Designing a minibinder against the Holliday junction resolvase RuvX

The target is RuvX, a Holliday junction resolvase from Actinomycetaceae. Its site combines a largely nonpolar loop with neighboring helices that carry both nonpolar and charged side chains.

Target sequence: MASCRCSSERSGVLRPGARIGLDIGSARIGVAFAPGDAAVAIPLEYVPAKPRKRALRLITKQVRERGAIEVVVGLPKHLNGTEGESAHLVREFSAALATMLPDVRLCLVDERRSTIAAKELLHERGIQEKEQRLLIDSVAAQVILEHALEVERVSAKPPGEEIRVMNLDERGDDEQQ

The binder has 69 residues and meets the site with two helices.

Starting sequence: SDRILRRLESFLRDLLRTLRAARKQIRARHAARGGGDDDVEREFRTVARHRLPLYAHAFLRYVRRVAAQ

Modelled complex:
């Protein structure tokens, strides 16, 4: 059997490295993690969204400690594909996060159905609605992350809309010219 | 194989890390209300019972995907 038959790269190969998934809300941020072989995601404990600077530091710490190569952020859109206030909150937080993680790919993926899918998953596991409130955000992040991984498996390309930010706001002494 | 066993170990480690974080949050909430240790342990057992199936399901999906390769 020739090693060239390992062309299964075309059907299931992901870039090696861990990923973090985020479901950014106004009160809580759901967090999910996919280990280095990135085959599946698991939910982690949520992070309180406020104060914002602490939330950014806690997420940055998770990304660094787990050696993530990519952060996948759900972008809430209206069903017609337009963006509202929730999307603006997500984009603002993601831009700030990107300045703290310049060496990590940060991308936005469509998450219009992730909360519905998270509720269904928790229901299938017998978790009652009153207990879902503390789990739903990280299970939604898990759904978001697993969708992005599947998109990458199928396309062989990194998923989502990449966020790139110059470090102008952090230090203005960089002699950028 | 060693790959599957290492992944199981890492999932268990992450589960324990998550449970420790949850217990800490539960204690803080009950301390703020003057709650006792029995209330903390009861809530923690409920949280733990819900976390385990999520991790078990993720591990089973991992095994299926490795076997499909």
């Amino acid at each position: 059997m020739a090693s060239c038959r390992c062309s299964s790269e075309r059907s299931g190969v992901l870039r090696p490295g861990a990923r973090i998934g985020l479901d950014i809300g106004s009160a809580r941020i759901g967090v999910a993690f996919a280990p280095g072989d990135a085959a599946v995601a698991i939910p982690l404990e949520y992070v309180p969204a406020k104060p914002r600077k602490r939330a950014l530091r806690l997420i940055t710490k998770q990304v660094r400690e787990r050696g993530a190569i990519e952060v996948v952020v759900g972008l809430p859109k209206h069903l017609n594909g337009t963006e509202g206030e929730s999307a603006h909150l997500v984009r603002e937080f993601s831009a700030a996060l990107a300045t703290m993680l310049p060496d990590v790919r940060l991308c936005l993926v469509d998450e219009r159905r992730s909360t519905i899918a998270a509720k269904e998953l928790l229901h299938e596991r017998g978790i009652q609605e009153k207990e879902q409130r503390l789990l739903i955000d990280s299970v939604a992040a898990q759904v978001i992350l697993e969708h992005a991984l599947e998109v990458e498996r199928v396309s062989a390309k990194p998923p989502g809309e990449e966020i790139r930010v110059m470090n102008l706001d952090e230090r203005g002494d960089d002699e950028q010219q | 194989s060693d790959r599957i066993l290492r992944r199981l170990e890492s999932f268990l480690r992450d589960l324990l890390r998550t449970l420790r974080a949850a217990r800490k949050q539960i204690r803080a909430r009950h301390a703020a209300r003057g709650g006792g240790d029995d209330d903390v342990e009861r809530e923690f057992r409920t949280v733990a019972r819900h976390r385990l199936p999520l991790y078990a399901h993720a591990f089973l999906r991992y095994v299926r995907r490795v076997a499909a390769q």

All structures and binding outcomes here come from computation rather than measurement. Each candidate is made from, and compared with, the working design, meaning the best one so far.

1. The first candidate changes tyrosine 62 to asparagine in the binder's second helix, where the ring rests on the target's Ala39 and Val40. This is expected to hurt, so tyrosine stays. Asparagine cannot be placed reliably, and may be too small and polar to cover this nonpolar patch.

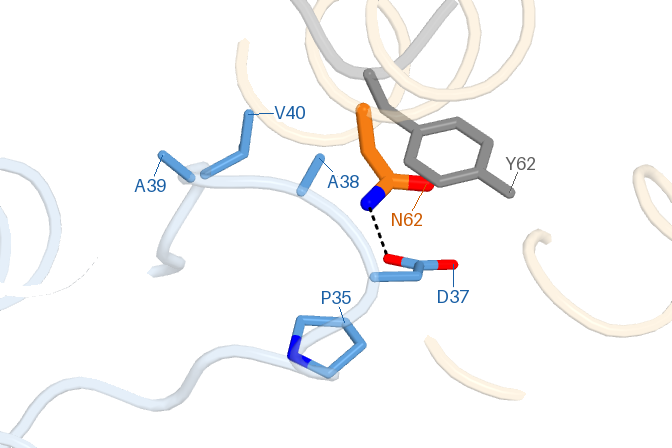
Tyrosine 62 (gray) to asparagine (orange), with target residues in blue, including Ala39 and Val40. Dashes in these pictures mark polar contacts in a single prediction; a bond that most other predictions lack is treated as absent in the text.

2. In the same helix, leucine 54 to phenylalanine enlarges a side chain that touches the target's Pro43. The replacement is expected to help and enters the working design. The ring reaches the target's Leu121, Leu122, Arg125, Ile127 and Val139, probably filling a mostly nonpolar hollow beyond leucine's reach.

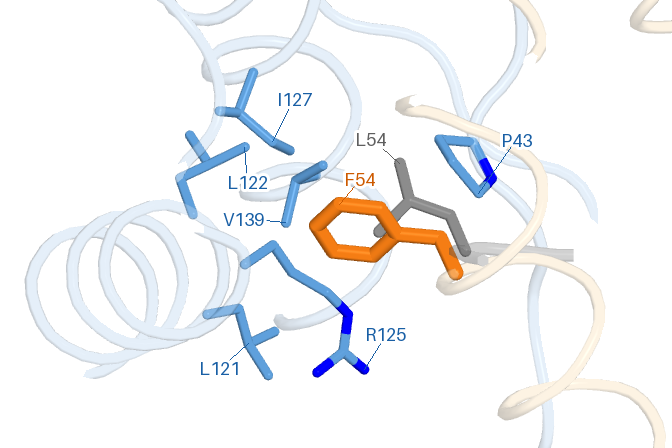
Leucine 54 to phenylalanine, with the target's Pro43, Leu121, Leu122, Arg125, Ile127 and Val139.

3. Next door, tyrosine 55 to phenylalanine removes the hydroxyl from a ring lying against the target's Pro43. It is expected to hurt badly and is dropped. Phenylalanine touches the target's Ile42 instead. The hydroxyl, which bonds to the Pro43 backbone in the starting design, may hold the ring in position.

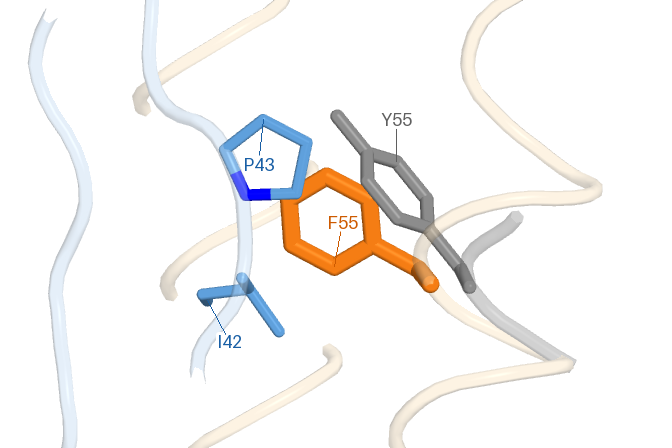
Tyrosine 55 to phenylalanine, beside the target's Ile42 and Pro43.

4. On the first helix, phenylalanine 11 to tryptophan enlarges a ring that covers the target's Pro35, Val40 and Ile42. This is expected to hurt considerably, and phenylalanine stays. Tryptophan touches the same residues, while small gains and losses nearby offer no clear explanation.

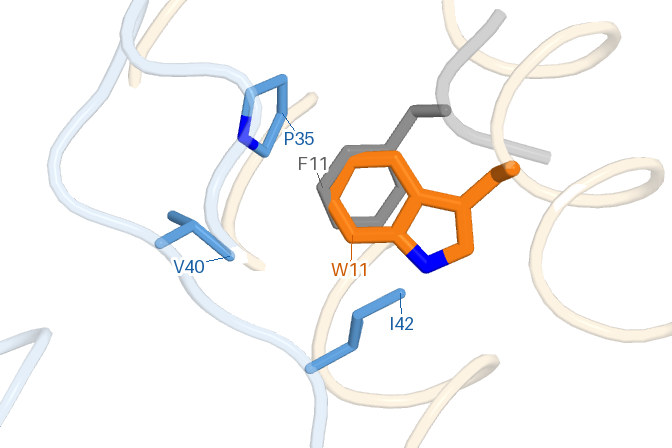
Phenylalanine 11 to tryptophan, with the target's Pro35, Val40 and Ile42.

5. Histidine 50 to glycine removes a second-helix side chain that leans on the target's Glu131. The change is expected to help greatly and is carried forward. Glycine only grazes the target's Ile127 and Leu135, but the binder's Arg29 gains a salt bridge to the target's Glu45 and a hydrogen bond to its Tyr46. Losing bulk may let the binder settle better, despite glycine's usual cost to a helix.

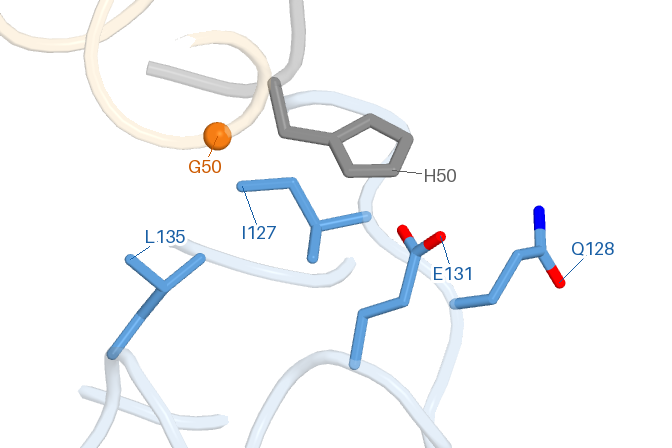
Histidine 50 to glycine, near the target's Ile127, Glu131 and Leu135.

6. In the first helix, arginine 7 to glutamate reverses a charge that pairs with the target's Asp37. Expected to hurt severely, it is discarded. Glutamate merely brushes the target's Pro35. The lost salt bridge is the likely cause, perhaps worsened by repulsion between the acids.

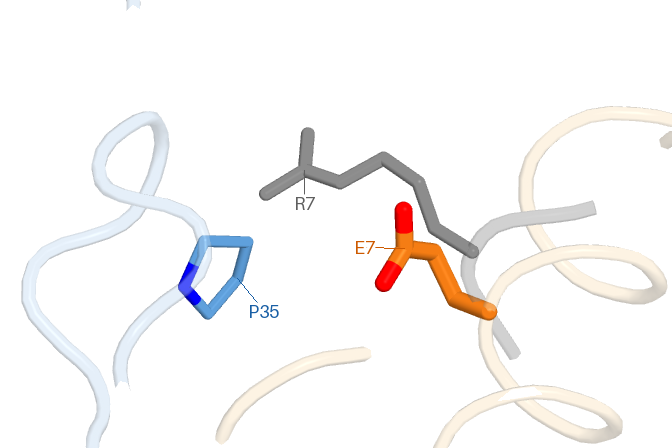
Arginine 7 to glutamate near the target's Pro35, with the old binder laid onto the new pose.

7. Arginine 51 to phenylalanine alters a second-helix residue that touches the target's Pro43 and Leu44, bonds to the Leu44 backbone and forms a salt bridge with its Glu45. This is expected to help, and the candidate becomes the working design. The ring keeps Pro43 and Leu44 and adds the target's Leu135, suggesting that nonpolar packing here outweighs the lost polar bonds.

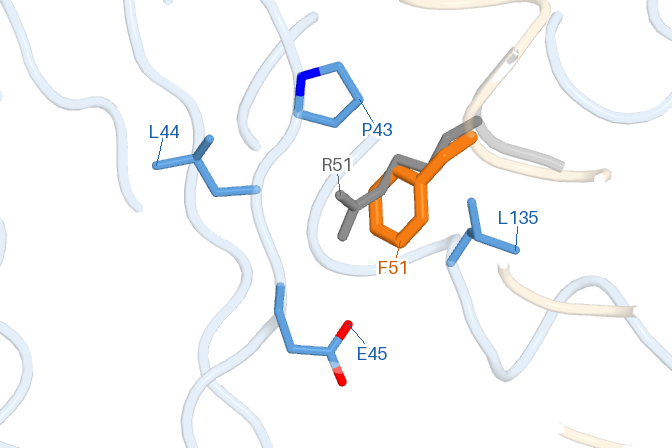
Arginine 51 to phenylalanine, with the target's Pro43, Leu44, Glu45 and Leu135.

8. This candidate combines phenylalanine 11 to tyrosine, aspartate 14 to serine and arginine 65 to alanine. On the first helix, Phe11 covers the target's Pro35, Val40 and Ile42, while Asp14 touches Ile42 and pairs with the target's Arg66. On the second, Arg65 sits near the target's Arg153. The set is expected to make little difference and is not kept. Tyr11 loses Val40, Ser14 hydrogen-bonds to Arg66, and Ala65 skims the target's Ala38. Reduced charge repulsion might offset the lost contacts.

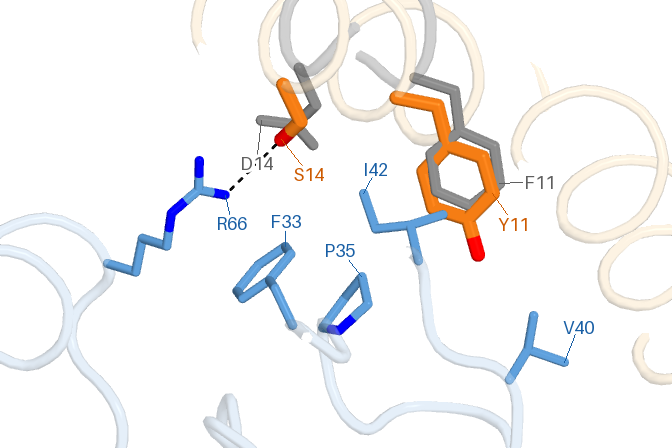
Phenylalanine 11 to tyrosine and aspartate 14 to serine, with the target's Pro35, Val40, Ile42 and Arg66.

9. Arginine 17 to lysine, threonine 18 to serine and arginine 29 to tyrosine all fall in the first helix. Arg17 pairs with the target's Glu65 beside its Arg66, Thr18 touches its Leu44 and Glu45, and Arg29 bonds to its Tyr46. Together the replacements are expected to hurt, so none is retained. Lys17 bonds to the Glu65 backbone, Ser18 bonds to Arg66, and Tyr29 finds no lasting partner. Lost packing and charge pairing may contribute, but no single replacement can be blamed.

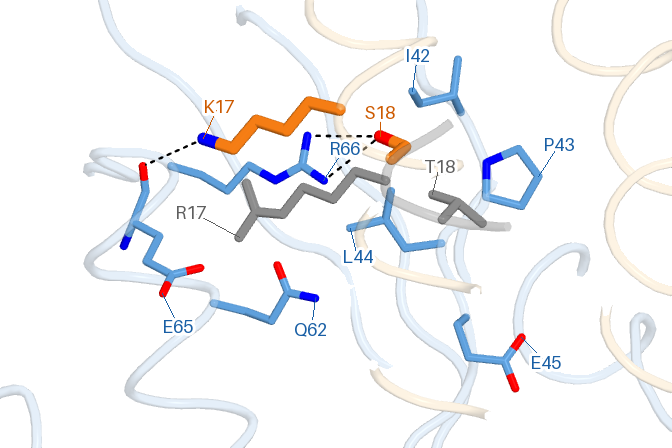
Arginine 17 to lysine and threonine 18 to serine, with the target's Leu44, Glu45, Glu65 and Arg66.

10. Tyrosine 55 to phenylalanine returns, now with the tyrosine touching the target's Ile42 and Pro43 and hydrogen-bonding to the Pro43 backbone. Again it is expected to hurt badly and is dropped. Only the Ile42 contact survives, which points to the hydroxyl as an anchor.

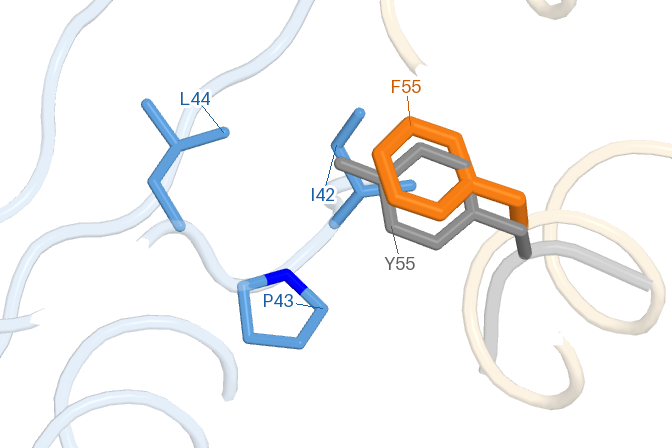
Tyrosine 55 to phenylalanine, with the target's Ile42, Pro43 and Leu44.

11. Tyrosine 55 to isoleucine puts a branched side chain in place of that same ring on the target's Ile42 and Pro43. This too is expected to hurt greatly, and tyrosine remains. Isoleucine touches only Ile42, so nonpolar contact apparently cannot substitute for the backbone hydrogen bond.

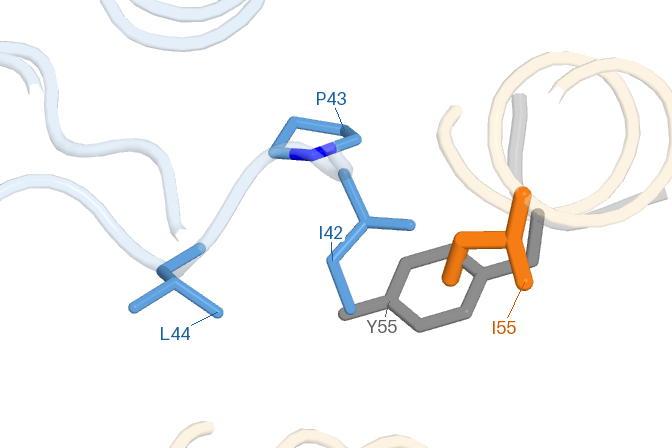
Tyrosine 55 to isoleucine, with the target's Ile42, Pro43 and Leu44.

12. Arginine 7 to phenylalanine, arginine 17 to glutamine and arginine 61 to glutamine span both helices. These arginines form salt bridges with the target's Asp37, Glu65 and Glu146, respectively. The combination is expected to hurt severely and is set aside. Phe7 rests on the target's Pro35, Gln17 grazes its Arg66, and Gln61 hardly reaches its Ala39 and Val40. Losing the bridges probably matters, though their shares cannot be separated.

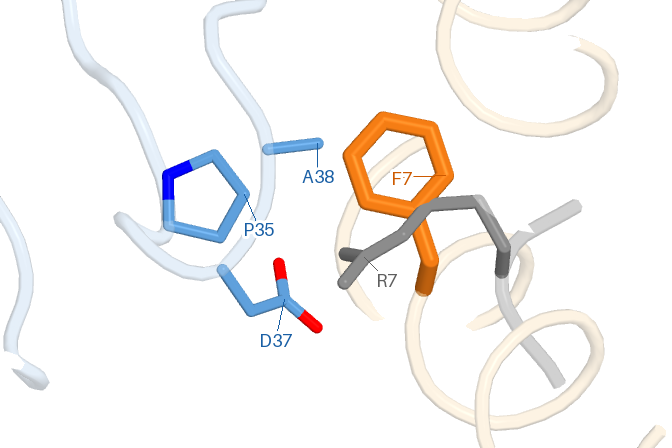
Arginine 7 to phenylalanine, with the target's Pro35, Asp37 and Ala38.

13. Arginine 7 to tyrosine, made alone, replaces the residue that touches the target's Pro35 and pairs with its Asp37. It is expected to hurt badly, so arginine stays. Tyrosine makes only glancing contact with the target's Pro35 and Val40, and the binder's Phe11 loses its packing on that loop. The salt bridge seems to secure this end of the first helix.

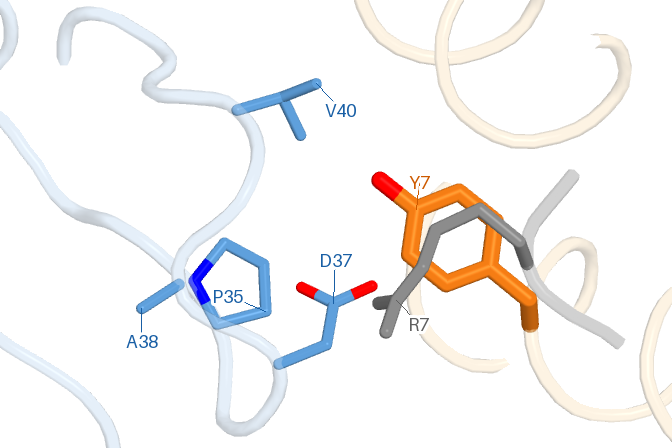
Arginine 7 to tyrosine, with the target's Pro35, Asp37 and Val40.

14. Further along that helix comes glutamine 25 to phenylalanine. Glutamine touches the target's Tyr46 and Pro48 and hydrogen-bonds to its Glu45 and the Tyr46 backbone. The replacement is expected to hurt greatly and is rejected. The ring lies against the target's Leu134 instead, and its inability to make those bonds is the likely problem.

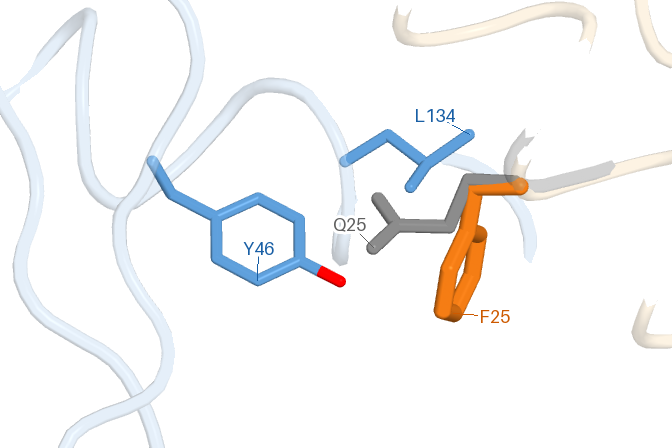
Glutamine 25 to phenylalanine near the target's Tyr46 and Leu134, with the old binder laid onto the new pose.

15. Histidine 57 to asparagine shortens a second-helix residue that touches and hydrogen-bonds to the target's Arg125. Little change is expected, and the working design stands. Asparagine has no steady contact, so the histidine may be dispensable, or new bonds from the binder's Arg3 and Tyr62 to the target's Asp37 may compensate.

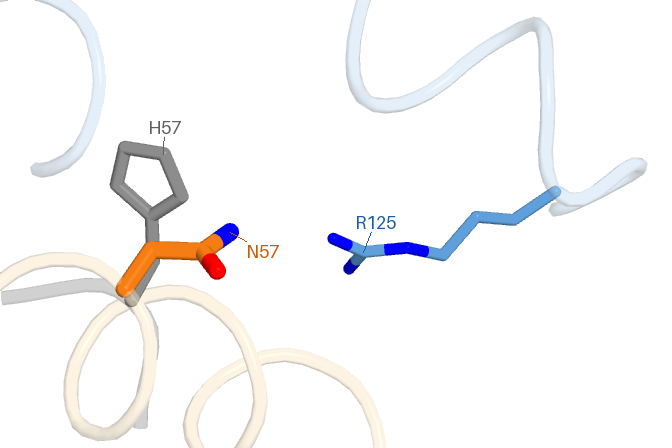
Histidine 57 to asparagine, beside the target's Arg125.

16. Phenylalanine 11 to tryptophan and glutamine 25 to asparagine come with proline 53 to isoleucine in the second helix. Phe11 covers the target's Pro35, Val40 and Ile42, Gln25 meets its Glu45, Tyr46 and Pro48, and Pro53 touches its Arg125. The set is expected to help, and all three are adopted. Contacts largely persist, including the hydrogen bonds at position 25, and the binder's Arg3 gains a salt bridge to the target's Asp37. Removing proline may steady the helix, but no replacement can take the credit, and tryptophan alone is strongly disfavored in candidate 4.

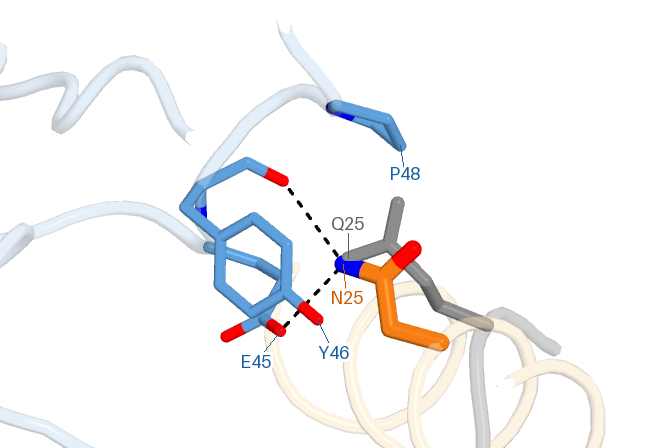
Glutamine 25 to asparagine, with the target's Glu45, Tyr46 and Pro48.

17. Arginine 29 to glutamate reverses the charge of a first-helix residue that bonds to the target's Tyr46 near its Arg133. This is expected neither to help nor to hurt, and arginine stays. Glutamate keeps the Tyr46 bond and pairs with the target's Arg28, suggesting that either charge can be accommodated.

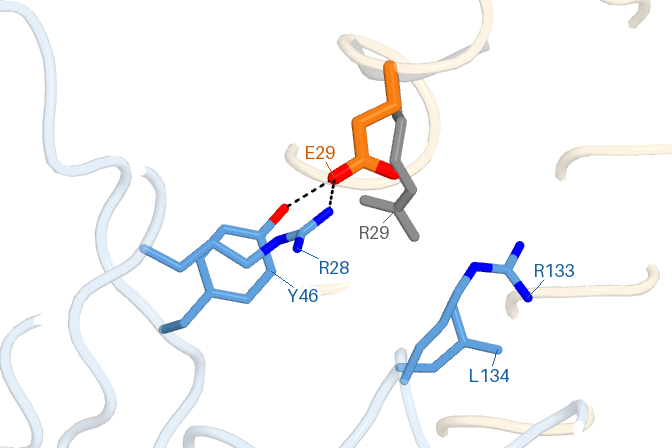
Arginine 29 to glutamate, with the target's Arg28, Tyr46 and Arg133.

The best design overall is candidate 16, which carries Trp11, Asn25, Gly50, Phe51, Ile53 and Phe54. It is predicted to bind far better than the start, with a confidently modelled interface.

Final sequence: SDRILRRLESWLRDLLRTLRAARKNIRARHAARGGGDDDVEREFRTVARGFLIFYAHAFLRYVRRVAAQ

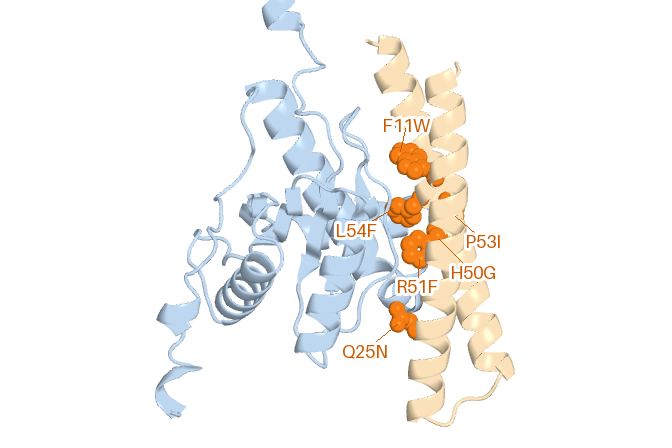
The final complex, with the target pale blue, the binder pale orange and side chains that differ from the start as orange spheres.

Against this target, the predictions favor an aromatic core held by polar anchors. The binder's Phe51 and Phe54 cover nonpolar surface between the target's Pro43 and its helices, and glycine is much preferred to histidine at position 50. A ring at binder position 11 covers the target's Pro35, Val40 and Ile42, although the best ring remains unsettled.

The favored anchors are Tyr55 for the target's Pro43 backbone, Arg7 for its Asp37, and an amide at position 25 for its Glu45 and Tyr46. Binder positions 29 and 57 appear more tolerant. The predictions argue against removing the hydroxyl at 55 or the positive charge at 7, placing phenylalanine at 25, or shrinking Tyr62 to asparagine.